Fitting a nanobody to a SnoaL-like protein

The site on this target, a SnoaL-like domain-containing protein from Cytophagales, mixes oily and aromatic side chains with polar and charged ones across helices, strands and loops. A binder has to cover the oily parts without stranding polar groups that give up their water. All structures and binding outcomes here are computational estimates, and none has been measured.

Target sequence: MDSYQAKKLVTDYIEAYNRFDVAGMMAPLHDEVTFRNVAGGEVSLTTHGKAEFQAQAEQAKQYFSQREQRVTDWQIADNRVEVLIDYSAVAAMDFPNGLKTGDTLQLQGKSVFQFADGKIIAIDDIS

Starting nanobody: QVQLVESGGGLVQPGRSLRLSCAASGYSLIGGILAWYRQAPGKQRELVASILDARAIYYADSVKGRFTISRDNGKNTVYLQMNSLKPEDTAVYYCNVYDKDYWGQGTQVTVSS

Numbering is sequential along each chain, with no antibody scheme. Every mutation is in the binder and is made on, and compared with, the best design so far. It is carried forward only if it improves on that design.

Q: The binder's CDR3 Tyr98 lies against target Met93, Asp94, Phe95 and Pro96, and hydrogen-bonds to the Asp94 backbone. Does Y98G leave binding intact?

A: No, predicted binding is severely impaired. The mutant cannot be placed reliably on the target. Glycine has neither ring nor hydroxyl, so the hold on this loop is probably lost.

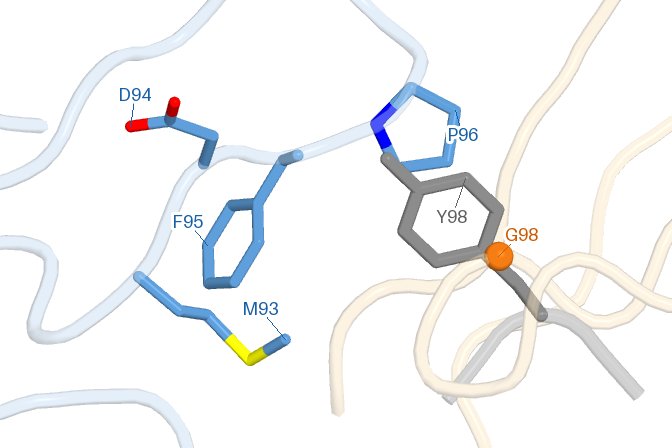
Y98G beside target Met93, Asp94, Phe95 and Pro96, with the old side chain gray, the new one orange and target residues blue. In every panel, a dashed line is a polar contact in that particular model; the description keeps to bonds found in a majority of the models.

Q: In CDR1, the binder's Ile33 touches target Tyr63, Met93, Phe95 and Pro96. Would I33A make the binder better?

A: Probably not; it looks worse in the prediction. No dependable pose emerges, but a lone methyl seems a poor substitute for isoleucine in this hydrophobic cluster.

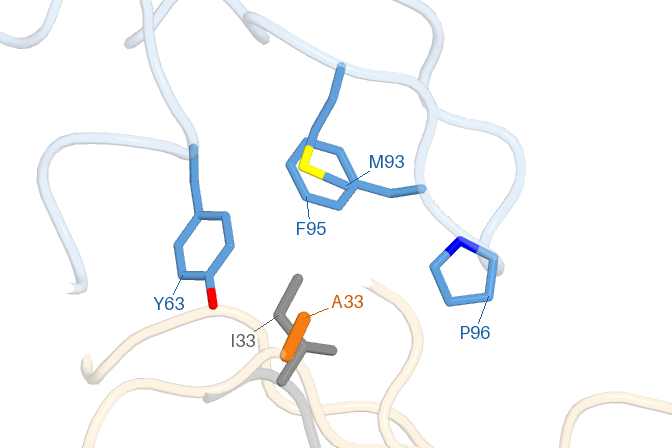
I33A with target Tyr63, Met93, Phe95 and Pro96.

Q: The binder's Asp99, in CDR3, rests on target Tyr63 and hydrogen-bonds to it. Should D99W be avoided?

A: Yes, predicted binding drops steeply, and the pose becomes uncertain. A bulky indole may not fit where a small carboxylate meets the tyrosine hydroxyl.

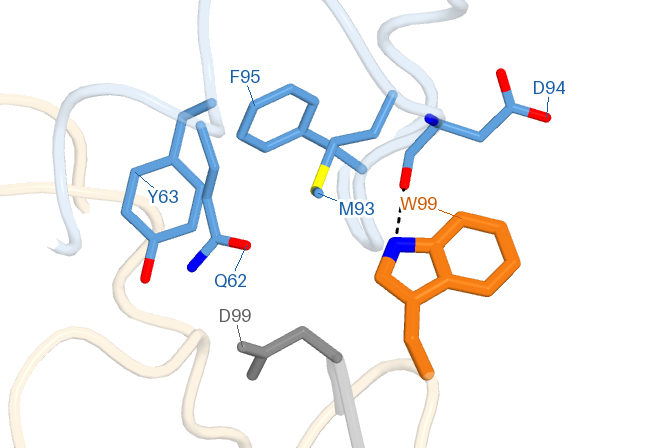
D99W near target Gln62, Tyr63 and Met93.

Q: In CDR2, the binder's Arg55 lies on target Tyr87 and Leu107 and forms a salt bridge with Asp125. Is R55W expected to increase affinity?

A: Yes, an increase is expected. Tryptophan gives up the salt bridge but still touches all three residues, and adds target Ile85 and Gly109. Filling this largely hydrophobic space appears to be worth more than the charge pair. The R55W mutant becomes the best design so far.

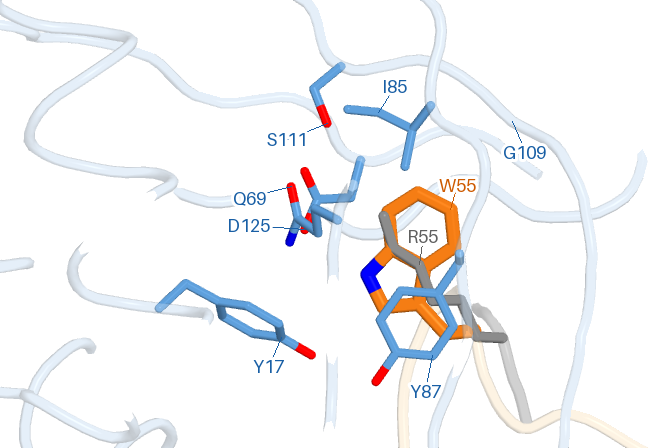
R55W among target Ile85, Tyr87, Gly109 and Asp125.

Q: The binder's Ile33 sits against target Tyr63, Met93, Phe95 and Pro96. Would I33V disrupt binding?

A: Yes, modelled binding is badly disrupted. Valine keeps the same partners, but binder Tyr98 loses target Met93 and its bond to Asp94, and binder Leu52 moves from Phe64 to Phe95. The missing carbon may unsettle the surrounding packing.

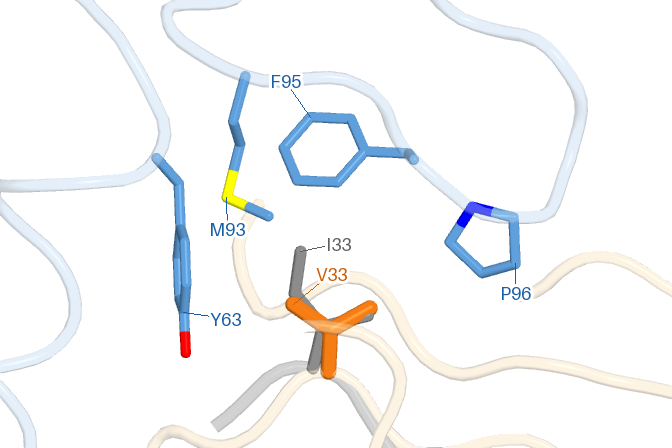
I33V with target Tyr63, Met93, Phe95 and Pro96.

Q: The binder's Tyr58, in CDR2, leans on target Asn97. What verdict would you give Y58L?

A: Unfavourable; predicted binding goes far down, with no trustworthy pose. A flat ring may suit the asparagine amide better than a branched chain does, though this contact hardly explains so large a loss.

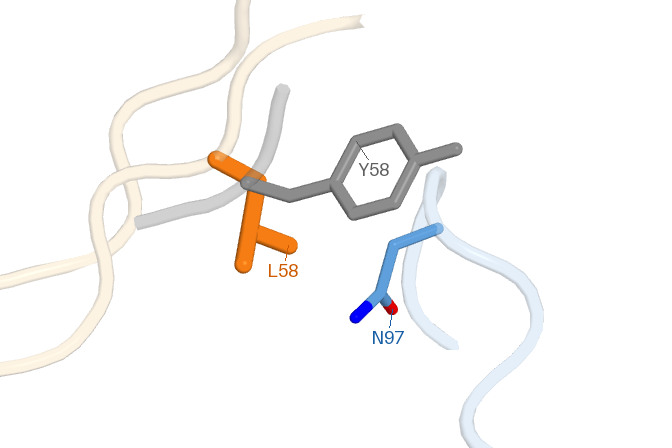
Y58L next to target Asn97.

Q: The binder's Asp53, in CDR2, only grazes target Asn37. Does D53Y leave binding intact?

A: No, computed binding is heavily impaired. Tyrosine reaches target Gln56 and Ala60, but binder Gly31 loses its bond to Gln56, Leu52 leaves Phe64 and Trp55 leaves Ile85. The new contacts seem to come at the neighbours' expense.

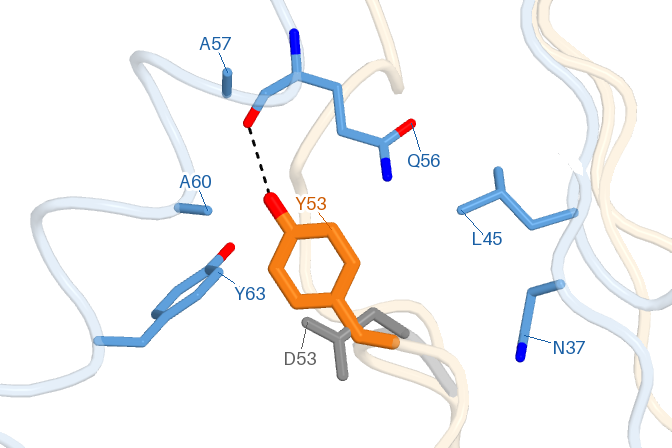
D53Y near target Asn37, Gln56 and Ala60.

Q: The binder's Leu52, in CDR2, nestles against target Tyr63 and Phe64. Would L52M make the binder better?

A: Probably not; it looks much worse in the model. Methionine trades both rings for target Phe95, and binder Asp99 lets go of Tyr63. Leucine's compact, branched shape probably fits here better than a flexible chain.

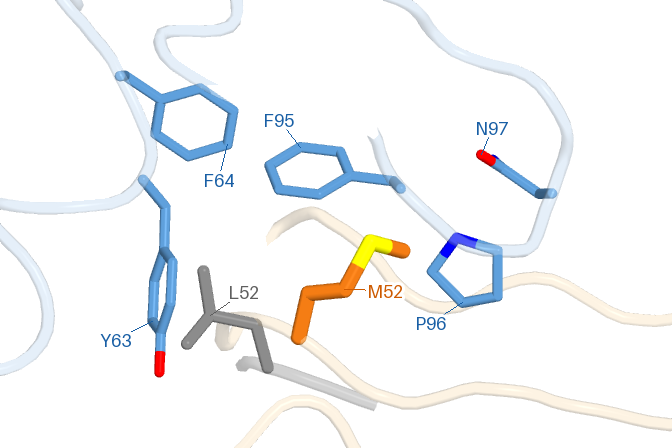
L52M with target Tyr63, Phe64 and Phe95.

Q: The binder's Ala54, in CDR2, touches target Asn37 and Asp125, and its backbone hydrogen-bonds to Ser127. Should A54V be avoided?

A: Yes, predicted binding drops sharply. Valine meets target Phe35 in place of those partners. Its extra methyls likely keep the backbone from settling against the polar strand residues.

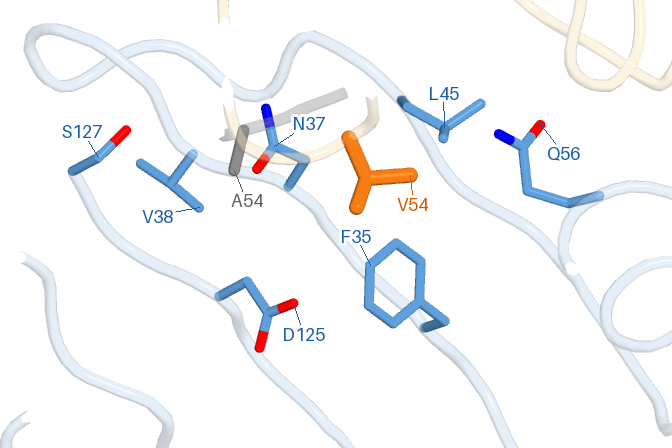
A54V among target Phe35, Asn37, Asp125 and Ser127.

Q: The binder's Ser50, in CDR2, contacts target Pro96. Is S50D expected to increase affinity?

A: No; a large decrease is expected. Aspartate still touches Pro96, but binder Tyr98 and Asp99 lose their hydrogen bonds to target Asp94 and Tyr63. A charge beside a nonpolar proline ring is probably costly to bury.

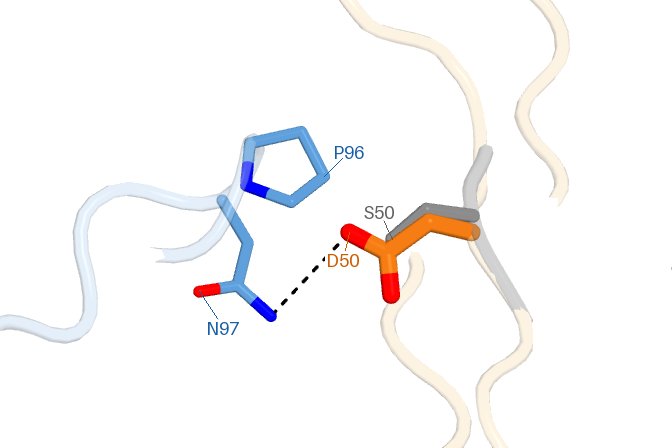
S50D beside target Pro96 and Asn97.

Q: The binder's Ala56, in CDR2, just brushes target Phe64, Phe95 and Leu105. Would A56L disrupt binding?

A: No, it enhances predicted binding. Leucine packs against Phe64 and Leu105, apparently filling a hydrophobic gap. Binder Trp55 also gains target Gln69, Ser127 and a hydrogen bond to the Ile126 backbone, although a few contacts go, including binder Leu52's with Phe64. The best design so far now carries R55W/A56L.

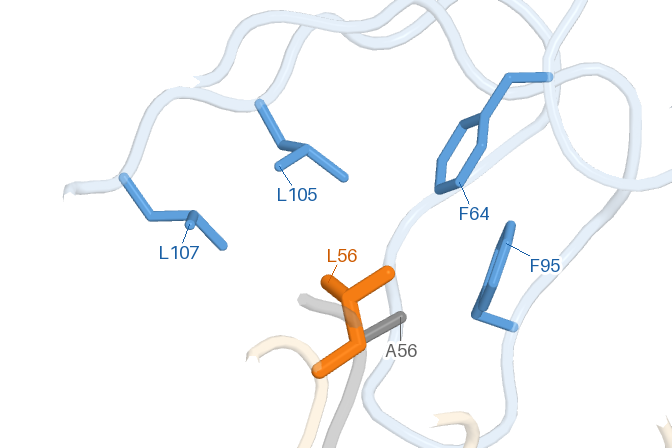
A56L with target Phe64, Phe95, Leu105 and Leu107.

Q: The binder's Ile57, in CDR2, makes only glancing contact with target Ala39. What verdict would you give I57M?

A: Unfavourable; modelled binding falls a long way. Methionine packs on Ala39, but binder Trp55 loses target Gln69, Ser127 and the Ile126 bond. A small local gain seems to pull the tryptophan out of place.

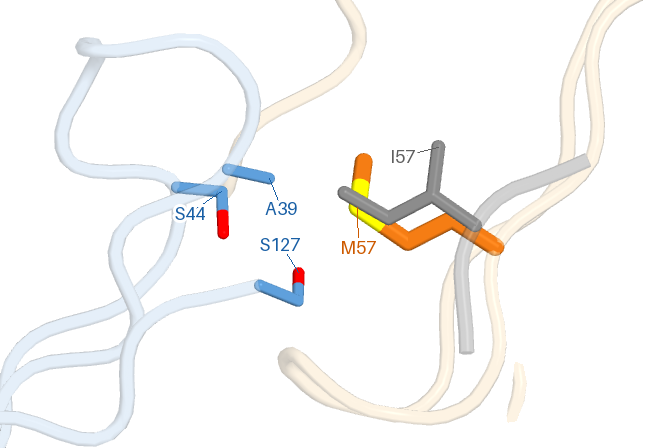
I57M near target Ala39, Ser44 and Ser127.

Q: The binder's Trp55 contacts target Gln69, Ile85, Tyr87, Leu107, Gly109, Asp125 and Ser127, and bonds to the Ile126 backbone. Does W55Y leave binding intact?

A: No, predicted binding is greatly impaired. Tyrosine retains only Tyr87 and Leu107. Being aromatic is apparently not enough without the indole's breadth and its ring NH.

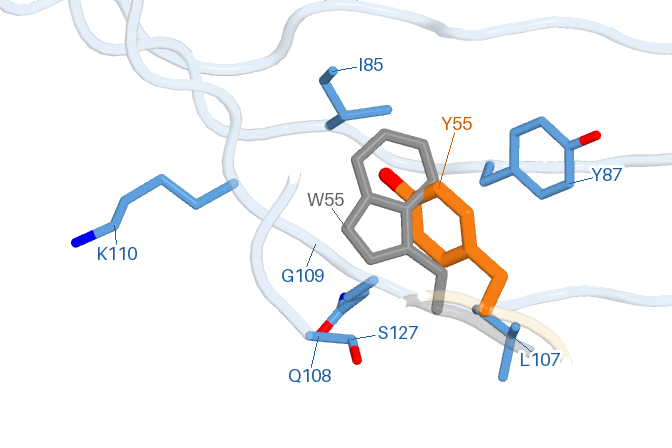
W55Y among target Ile85, Tyr87, Leu107 and Ser127.

Q: With Leu56 in place, the binder's Ile33 still touches target Tyr63, Met93, Phe95 and Pro96. Would I33V make this binder better?

A: Probably not; the prediction looks far worse. Valine misses Met93, and binder Trp55 loses target Gln69 and the Ile126 bond. Both smaller replacements fare poorly, suggesting a need for isoleucine's reach, though size alone does not explain why alanine's predicted loss is milder.

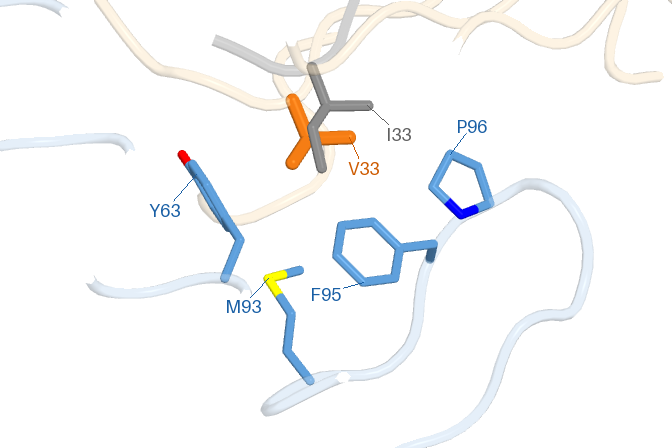
I33V in the Leu56 design, with target Tyr63, Met93, Phe95 and Pro96.

Q: The binder's Trp55 spans the target strands from Ile85 and Tyr87 to Asp125 and Ser127. Should W55R, a return to the starting residue, be avoided?

A: Yes, computed binding drops heavily. Arginine touches only target Tyr87 and Leu107, and its earlier salt bridge does not re-form. Like tyrosine, it seems unable to fill the space.

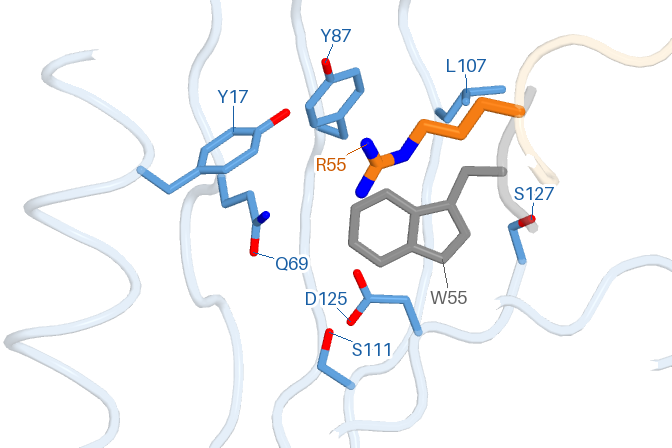
W55R near target Tyr87, Leu107, Asp125 and Ser127.

Q: The binder's Asp53 lies at the very edge of contact with target Asn37. Is D53V expected to increase affinity?

A: No; a steep decrease is expected. Valine finds target Tyr63, while binder Ala54 loses Asp125 and Trp55 loses Gln69 and Ile85. Tyrosine here also disturbs Trp55, so aspartate may help shape CDR2 despite scarcely meeting the target.

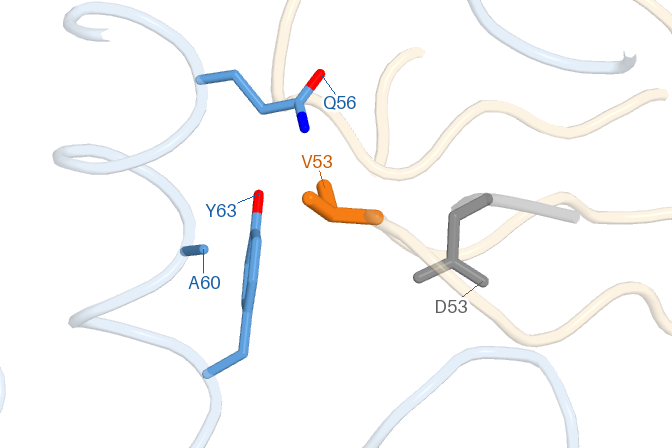
D53V with target Gln56, Ala60 and Tyr63, the old binder laid onto the new pose.

Q: The backbone of the binder's Gly31, in CDR1, hydrogen-bonds to target Tyr63. Would G31R disrupt binding?

A: Yes, predicted binding is severely disrupted. The backbone bond moves to target Gln59, and binder Ala54 and Trp55 lose their bonds to Ser127 and Ile126. Making room for a long side chain probably shifts the whole binder.

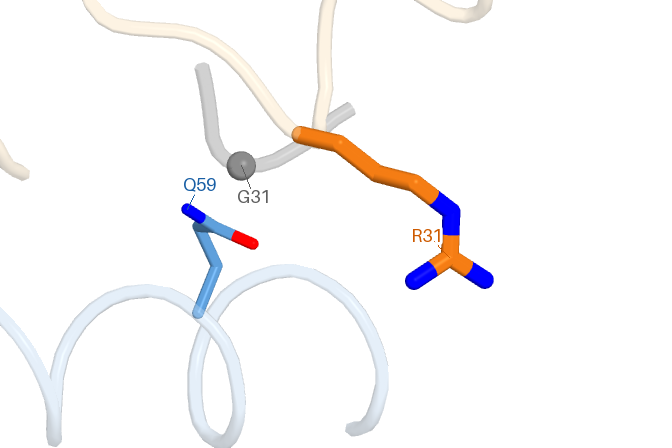
G31R beside target Gln59, the old binder laid onto the new pose.

The best design overall is R55W/A56L. Its predicted binding is far better than that of the starting nanobody, though the modelled interface is only moderately certain.

Final sequence: QVQLVESGGGLVQPGRSLRLSCAASGYSLIGGILAWYRQAPGKQRELVASILDAWLIYYADSVKGRFTISRDNGKNTVYLQMNSLKPEDTAVYYCNVYDKDYWGQGTQVTVSS

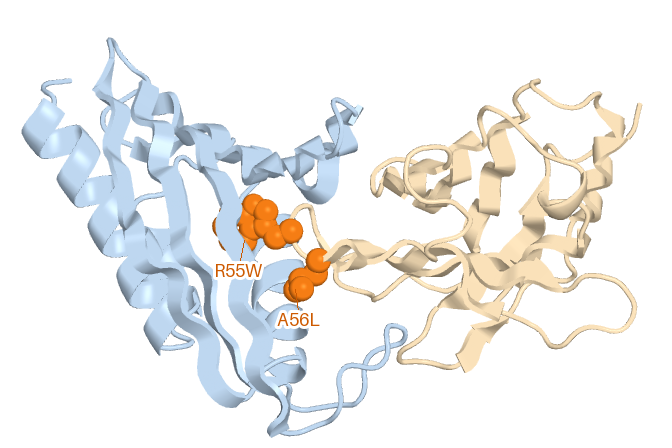
The whole final complex, target pale blue and binder pale orange, with the side chains changed by R55W/A56L as orange spheres.

The predictions favor hydrophobic bulk in CDR2 where the target has room for it: tryptophan at binder position 55, against target Ile85, Tyr87 and Leu107 and bonded to the Ile126 backbone, and leucine at 56, against Phe64 and Leu105. Around target Tyr63 and the loop from Met93 to Asn97, they favor keeping the binder's branched Ile33 and Leu52, aromatic Tyr58 and Tyr98, and hydrogen-bonding Asp99.

They also favor small residues at binder Gly31 and Ala54, whose backbones bond to the target, an uncharged Ser50 beside target Pro96, and leaving binder Asp53 and Ile57 alone. On this evidence, avoid trimming the side chains that pack against the target, and avoid gaining a local contact at the cost of the tryptophan's fit.